# Nanobody design against a Planctomycetota acylphosphatase

The target is an acylphosphatase from Planctomycetota.

Target sequence: MSETHPQSECQRVVVFYAGTVQGVGFRATTKRIAKNHAVTGWVRNEDDGRVQLQTQGNTQAVDGFLGEIASTLAHRIETMTKQAAPVQQDESDFSIQRKLWMQKWSN

Starting nanobody, numbered sequentially rather than by an antibody scheme: DVQLVESGGGLVQPGGSLRLSCAASESISSFKGMAWYRQGPGEQRELVAVIFGGSSAYYADSVKGRFTISRDNAKNMVYLLMSNLRPEDTAVYYCNRGPDGPWGQGTQVTVSS

Predicted starting complex, target first:
């Protein structure tokens, strides 16, 4: 029986990028980079002009992913902030998300 | 196009320090992020560090805690302070704005006893 160690080997991070990050292919580039790393998550434009990334995987995969984003998109980024978050169950891909209709109205 | 010139490399013993400089040709710093890369003999270029427009930084794990990237927008300069150098830090070091800018000749760092 294959040993699965959910959560003990995974970390999740929430990252915000500010700068010239919307309307410039940032999300598409991030999704393309994600294919090079064993990560899941999503990337989304925020109403305040930032891009939010949530991603999870083992430490090496997450660090490699964030490093490739930073290298590839450095010329677009004014600031980057990163915070830990609880690992999500049943996340199996990396996608571009849109702001949910219900979340917009619940502000 | 923006011209970027690397300097400050040299021969240093293990445990030593060097400060690399990257001079930009434009007086207006429109750069958001800037990065240092390195390429050892027969190796692919790898990221070393990124300094973002707001002066926060990202470091590769191999150099974290030993290298410091910084910027001086008034002088159009980006720096890499390298401390506690090891033989595996031997490489040509390049600065760039990311994947789209031209690459300069770089500056050679050799760490050897």
């Amino acid at each position: 029986m294959s040993e699965t160690h959910p959560q003990s080997e995974c970390q999740r991070v929430v990252v915000f990028y500010a700068g010239t990050v919307q309307g410039v292919g940032f999300r598409a580039t991030t999704k393309r980079i994600a294919k090079n790393h064993a990560v899941t998550g999503w990337v989304r434009n925020e109403d305040d002009g930032r891009v939010q990334l949530q991603t999870q995987g083992n430490t090496q995969a997450v660090d490699g992913f964030l490093g490739e984003i930073a290298s590839t998109l450095a010329h677009r980024i004014e600031t980057m902030t990163k915070q830990a978050a609880p690992v999500q169950q049943d996340e199996s891909d990396f996608s571009i998300q849109r702001k949910l209709w219900m979340q917009k109205w619940s502000n | 196009d923006v011209q970027l010139v690397e300097s400050g490399g040299g021969l240093v013993q293990p445990g030593g320090s060097l400060r690399l400089s990257c001079a930009a040709s434009e007086s207006i710093s429109s750069f958001k992020g800037m990065a240092w890369y390195r390429q050892g003999p027969g190796e692919q270029r790898e990221l070393v560090a990124v300094i973002f427009g707001g002066s926060s930084a990202y470091y590769a794990d191999s150099v974290k805690g030993r290298f410091t990237i910084s910027r001086d927008n008034a002088k159009n300069m980006v720096y890499l302070l390298m401390s506690n150098l090891r033989p595996e830090d031997t490489a040509v070091y390049y600065c760039n704005r990311g994947p789209d800018g031209p690459w300069g000749q770089g500056t050679q760092v050799t760490v050897s006893s």

All structures and effects on binding described here come from computation, not from experiment.

## CDR2 against the target helix

The first mutant is p.Phe52Tyr + p.Tyr58Asn, both in the binder's CDR2. Phe52 rests against target Ala70, Ile77 and Met80. Tyr58 lies along target Leu66, Gly67 and Ala70 and hydrogen-bonds to the backbone of Asp63 and Gly67. The calculation strongly disfavors the pair relative to the starting design and finds no reliable binding pose. A new hydroxyl may be unwelcome among nonpolar side chains, and asparagine is probably too short to replace the ring at 58. Either change could be responsible.

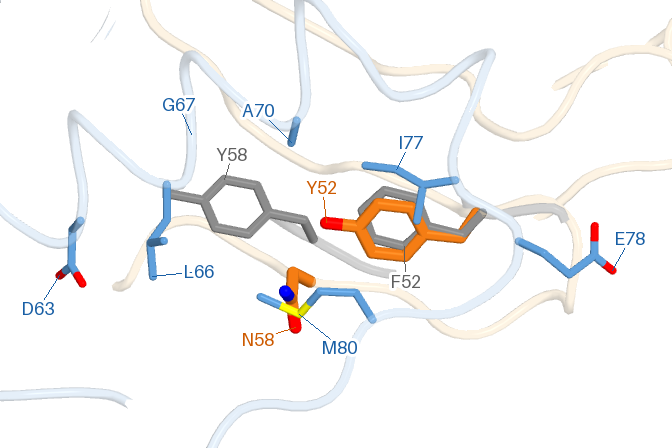
Close-up of p.Phe52Tyr + p.Tyr58Asn, with old side chains in gray, new ones in orange, and target residues including Gly67, Ala70, Ile77 and Met80 in blue. The close-ups each come from a single predicted structure, whose polar contacts are dashed; a bond that most other predictions lack is treated as absent in the text.

In p.Val50Ile + p.Tyr58Ser, the same tyrosine changes together with Val50, which touches target Ala70. This mutant is predicted to diminish binding sharply, and its placement on the target is uncertain. Serine presumably cannot cover the helix as an aromatic ring does, although crowding by the larger isoleucine may also contribute.

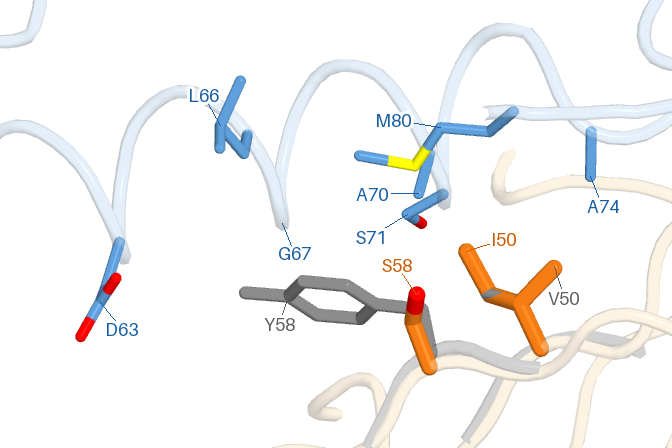
The changes p.Val50Ile + p.Tyr58Ser, with target Asp63, Leu66, Gly67 and Ala70.

## The CDR loops along the helix and strand

The mutant p.Met34Ile + p.Gly53Ser alters a CDR1 residue with no consistent target contact and a CDR2 glycine whose backbone hydrogen-bonds to those of target Ile77 and Glu78. The modelled interaction gets stronger, and both changes enter the running best. Ile34 still has no consistent contact, while Ser53 keeps the backbone bond to Glu78. Binder Lys32 gains packing and a salt bridge with that glutamate, and binder Phe52 trades its contact with target Ala70 for Glu78. The loops may settle better against the strand, but neither change can be credited alone.

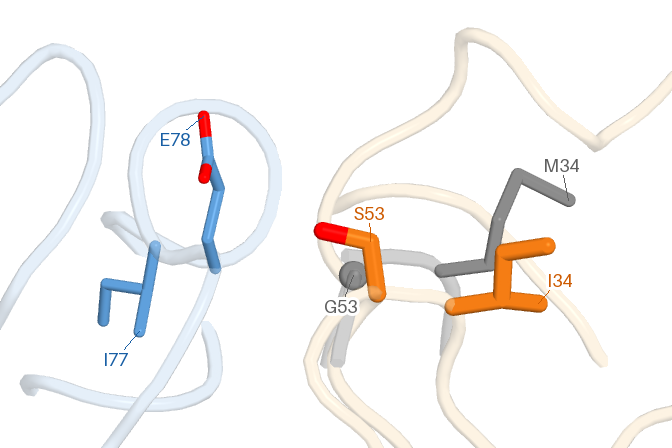
The changes p.Met34Ile + p.Gly53Ser, with target Ile77 and Glu78.

In CDR3, p.Pro99Asp replaces a proline that sits against target Ser71 and Thr72. Predicted binding falls steeply. The aspartate makes no lasting contact with the target. Proline probably supplies both a compact packing surface and a restrained backbone, and a flexible, charged residue offers neither.

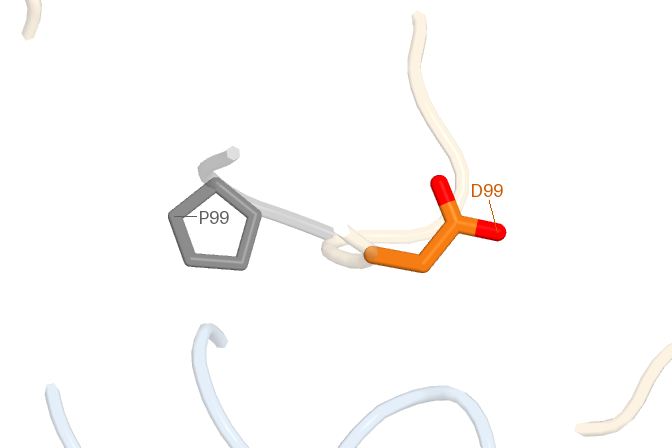
Close-up of p.Pro99Asp in the binder.

Next comes p.Gly33Asn + p.Gly98Asn. Gly33 in CDR1 shares a backbone hydrogen bond with target Ala74, and Gly98 in CDR3 just grazes target Ser71. The mutant is heavily disfavored by the calculation, with no dependable pose. Glycine fits tight spaces and adopts backbone angles that other residues resist, so a side chain at either site may distort the fit.

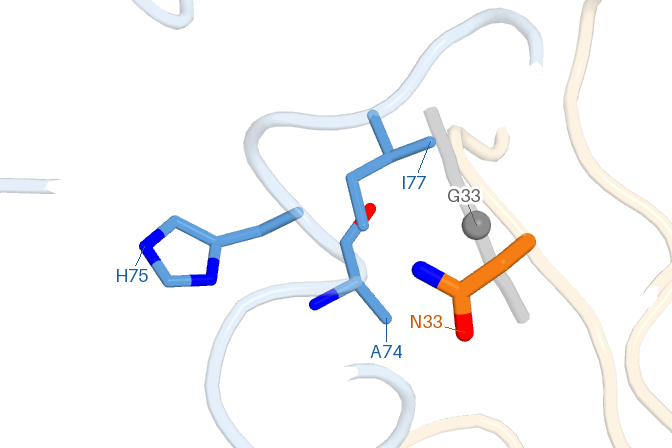
The change p.Gly33Asn, with target Ala74, His75 and Ile77.

The change p.Ser56Gln lengthens a CDR2 residue that hydrogen-bonds to the backbone of target Met80. The modelled interaction becomes much weaker. Gln56 leans on Met80 without making that bond, and new contacts from binder Lys32 to target Gly19 and Thr20 do not compensate. Serine seems to hold its hydroxyl at a suitable distance from the strand, whereas glutamine's amide reaches too far.

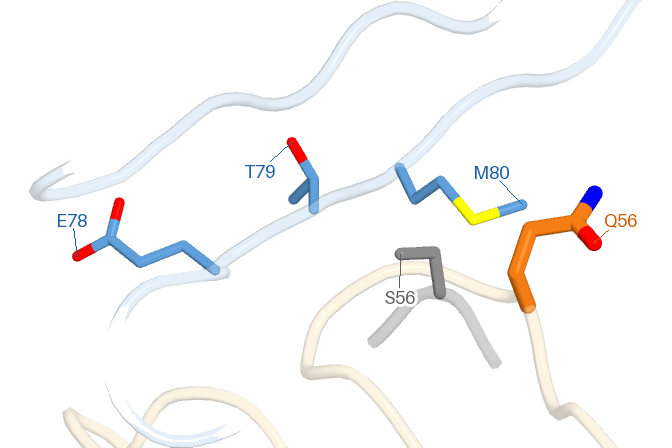
The change p.Ser56Gln beside target Glu78, Thr79 and Met80.

With p.Ser53Asn + p.Tyr58Arg, both changes fall in CDR2. Ser53 has its backbone bond to target Glu78. Tyr58 keeps its helix contacts in the running best, where it also touches target Met80 and has a further hydrogen bond to Asp63. The calculation disfavors this pair by a wide margin and cannot place the binder with confidence. Arginine is long but lacks tyrosine's broad hydrophobic ring. Losing that ring could explain the asparagine, serine and arginine results at 58 alike, though each comes with a second change.

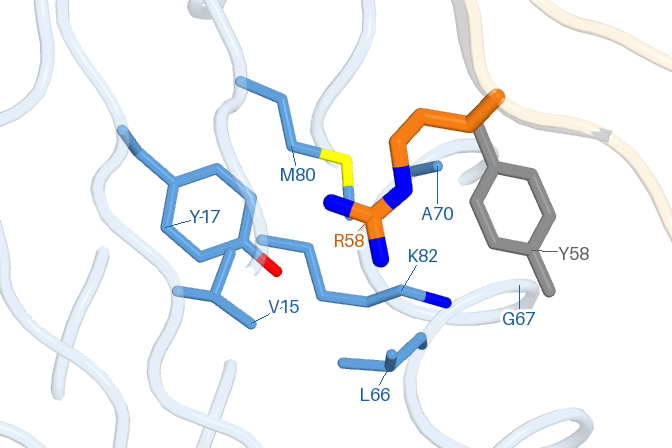
The change p.Tyr58Arg, with target Leu66, Gly67, Ala70, Met80 and Lys82.

## The CDR2 turn beside target Glu78

The mutant p.Ser55Gly removes the side chain of a residue that only brushes target Glu78. It is predicted to boost binding and becomes the running best. Gly55 remains at the margin of the interface, while binder Lys32 gains a hydrogen bond to target Thr20. The local contacts do not explain the gain; glycine may simply let the turn form with less strain.

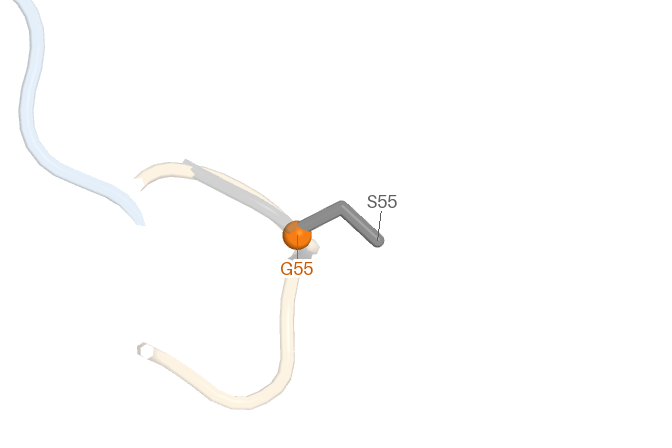
Close-up of p.Ser55Gly in the binder.

In this running best, binder Ser53 makes only glancing contact with target Ile77 and Glu78, and p.Ser53Arg puts a long, positive side chain there. The computed interaction is far weaker, even though Arg53 packs against Glu78 and forms a salt bridge with it. These contacts do not account for the loss. Arginine might strain the turn or compete with binder Lys32 for the glutamate, so an added charge pair need not be a net gain.

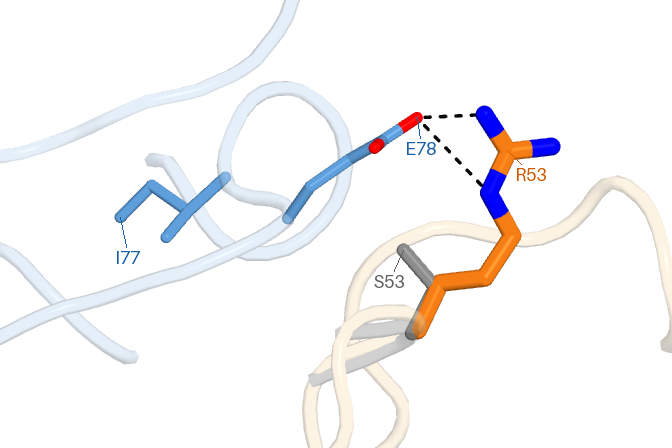
The change p.Ser53Arg, with target Ile77 and Glu78.

One position along, p.Gly54Asp replaces a glycine whose backbone hydrogen-bonds to that of target Glu78. A large drop in binding is predicted, and no trustworthy pose emerges. Aspartate would bring negative charge close to the glutamate, and it may also resist the backbone shape that the hydrogen bond requires.

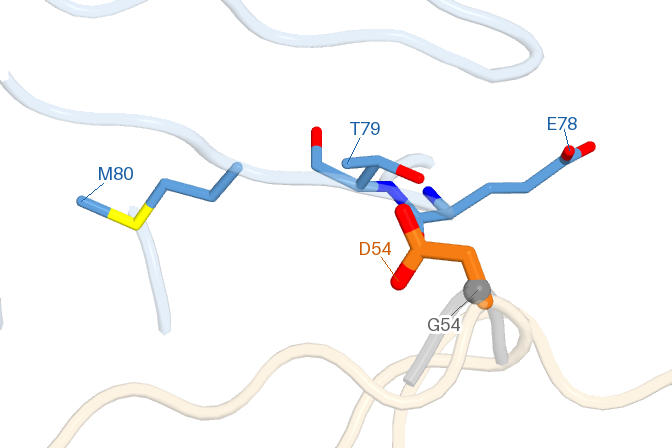
The change p.Gly54Asp, with target Glu78, Thr79 and Met80.

## CDR1 and CDR3 at the end of the helix

The change p.Lys32Tyr concerns a CDR1 lysine that runs along target His75, Arg76, Ile77 and Glu78, with a hydrogen bond to Thr20 and a salt bridge to Glu78. The calculation strongly disfavors it. Tyr32 touches only His75 and Glu78. Elsewhere, binder Tyr37 loses its hydrogen bond to target Ser71, and binder Phe52 picks up target Ala74. Lysine's flexible chain and charged tip appear to serve this site in ways a rigid, neutral ring cannot.

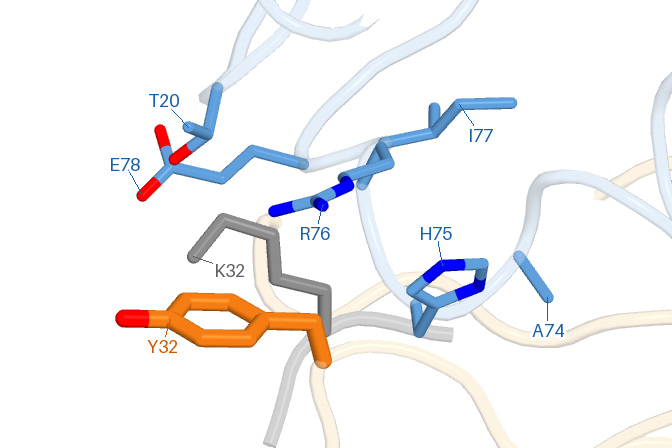
The change p.Lys32Tyr, with target Thr20, His75, Arg76, Ile77 and Glu78.

The pair p.Gly33Arg + p.Pro99Val replaces the glycine bonded to target Ala74 and the proline resting on target Ser71 and Thr72. Modelled binding weakens greatly, leaving the binder without a well-defined position. Arginine may find no room where the backbones meet. Valine stays nonpolar but gives up proline's ring, so it too may play a part.

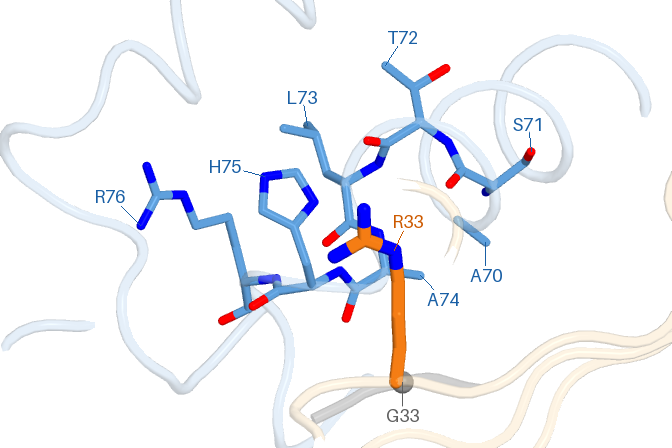
The change p.Gly33Arg, with the target stretch from Ala70 to Arg76.

At the base of CDR3, p.Arg97Asn shortens and neutralizes a residue that lightly touches target Ala74 and His75. This is predicted to diminish binding, though less severely than the preceding pair. Asn97 makes the same faint contacts, and binder Lys32 gains packing against target Thr20. The contacts offer no clear cause; arginine may help support the loop's shape.

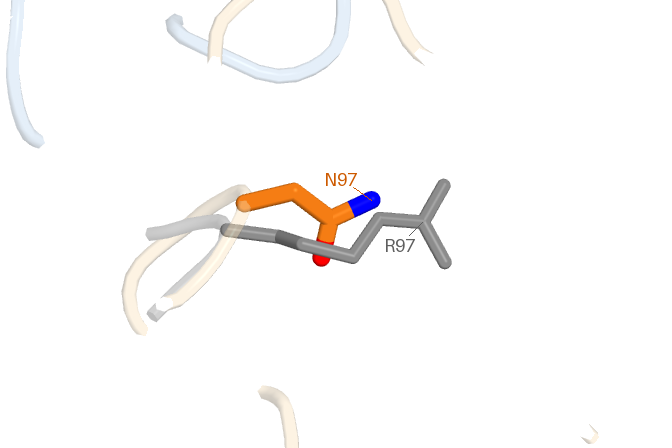
Close-up of p.Arg97Asn in the binder.

## The strand edge and its neighbors

The mutant p.Ser53Asp + p.Ser56Thr changes the serine that skims target Ile77 and Glu78 and the one bonded to the backbone of target Met80. It is strongly disfavored by the calculation, and its pose is unresolved. Aspartate may be repelled by Glu78, while threonine keeps a hydroxyl but adds a methyl group that could misalign it. The two effects cannot be separated.

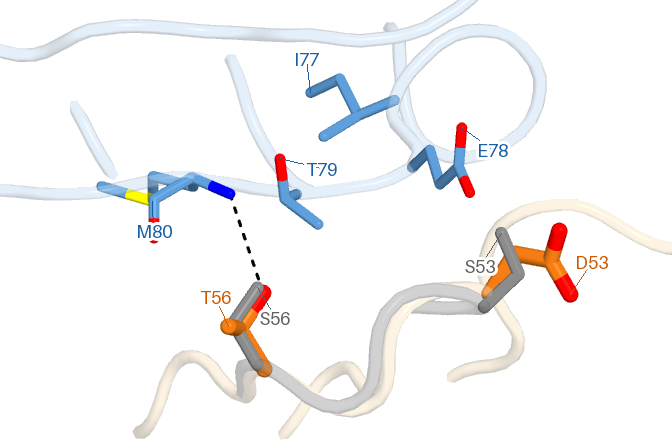
The changes p.Ser53Asp + p.Ser56Thr, with target Ile77, Glu78, Thr79 and Met80.

In p.Gly33Tyr + p.Ser53Asn, larger residues replace the glycine paired with target Ala74 and the serine beside target Ile77 and Glu78. The modelled interaction gets far weaker, with no convincing arrangement of the complex. Asparagine, arginine and tyrosine at binder position 33 share this result, which suggests a lack of space, although none is tested alone.

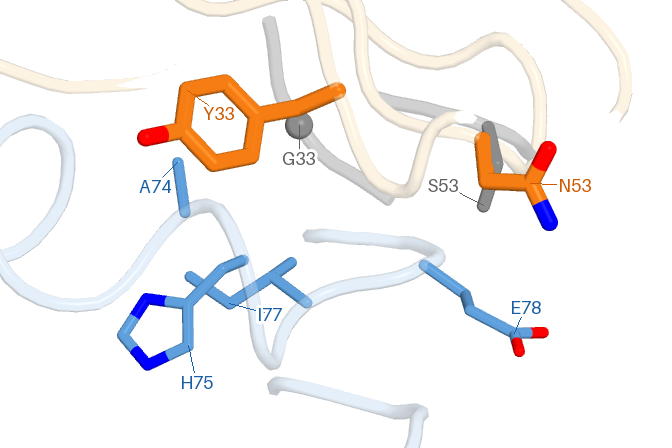
The changes p.Gly33Tyr + p.Ser53Asn, with target Ala74, His75, Ile77 and Glu78.

The pair p.Phe52Gly + p.Gly98Ala removes the ring lying against target Ile77, Glu78 and Met80 and adds a methyl group to the glycine that grazes target Ser71. It is predicted to diminish binding greatly, and the binder cannot be placed reliably. Lost hydrophobic packing at 52 is a plausible cause, but an effect of alanine on CDR3 cannot be excluded.

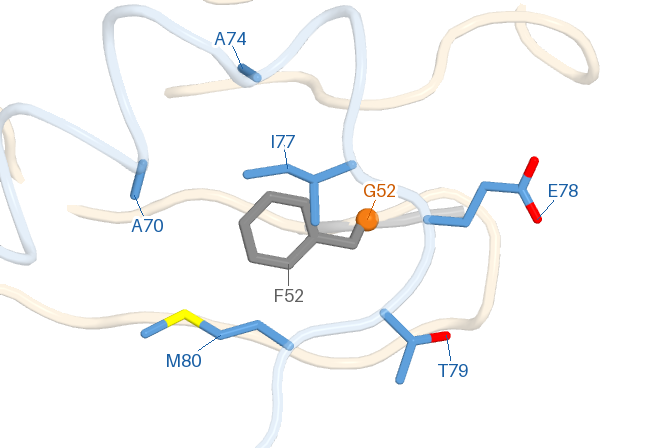
The change p.Phe52Gly, with target Ala70, Ala74, Ile77, Glu78 and Met80.

## The whole interface

The best design overall carries p.Met34Ile + p.Gly53Ser + p.Ser55Gly, and the calculation favors it strongly over the starting nanobody.

Final sequence: DVQLVESGGGLVQPGGSLRLSCAASESISSFKGIAWYRQGPGEQRELVAVIFSGGSAYYADSVKGRFTISRDNAKNMVYLLMSNLRPEDTAVYYCNRGPDGPWGQGTQVTVSS

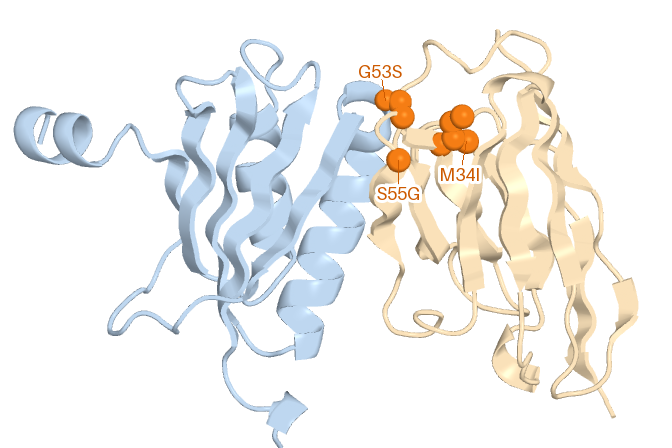
The final complex, with the target in pale blue, the binder in pale orange, and side chains that differ from the start as orange spheres.

The predictions favor a binder that covers the target helix and pairs with the neighboring strand. They point to a flexible, positive side chain at binder position 32, reaching target Thr20 and Glu78, and a short hydroxyl at 56 for the backbone of target Met80. Proline suits position 99, against target Ser71 and Thr72. Aromatic rings at binder positions 52 and 58 appear to supply the hydrophobic packing, though that evidence comes from paired changes. Binder Tyr37, Leu47 and Val50 also touch the helix, but their individual contributions are untested.

Where the backbones meet, the predictions favor small binder residues: glycine at 54 and probably at 33, with glycine at 55 in the turn and Ser53 alongside Ile34. They also favor keeping binder Arg97, despite its slight contact. They argue against bulk or added charge in the CDR2 turn, and against giving up an existing hydrogen bond or ring for a new contact.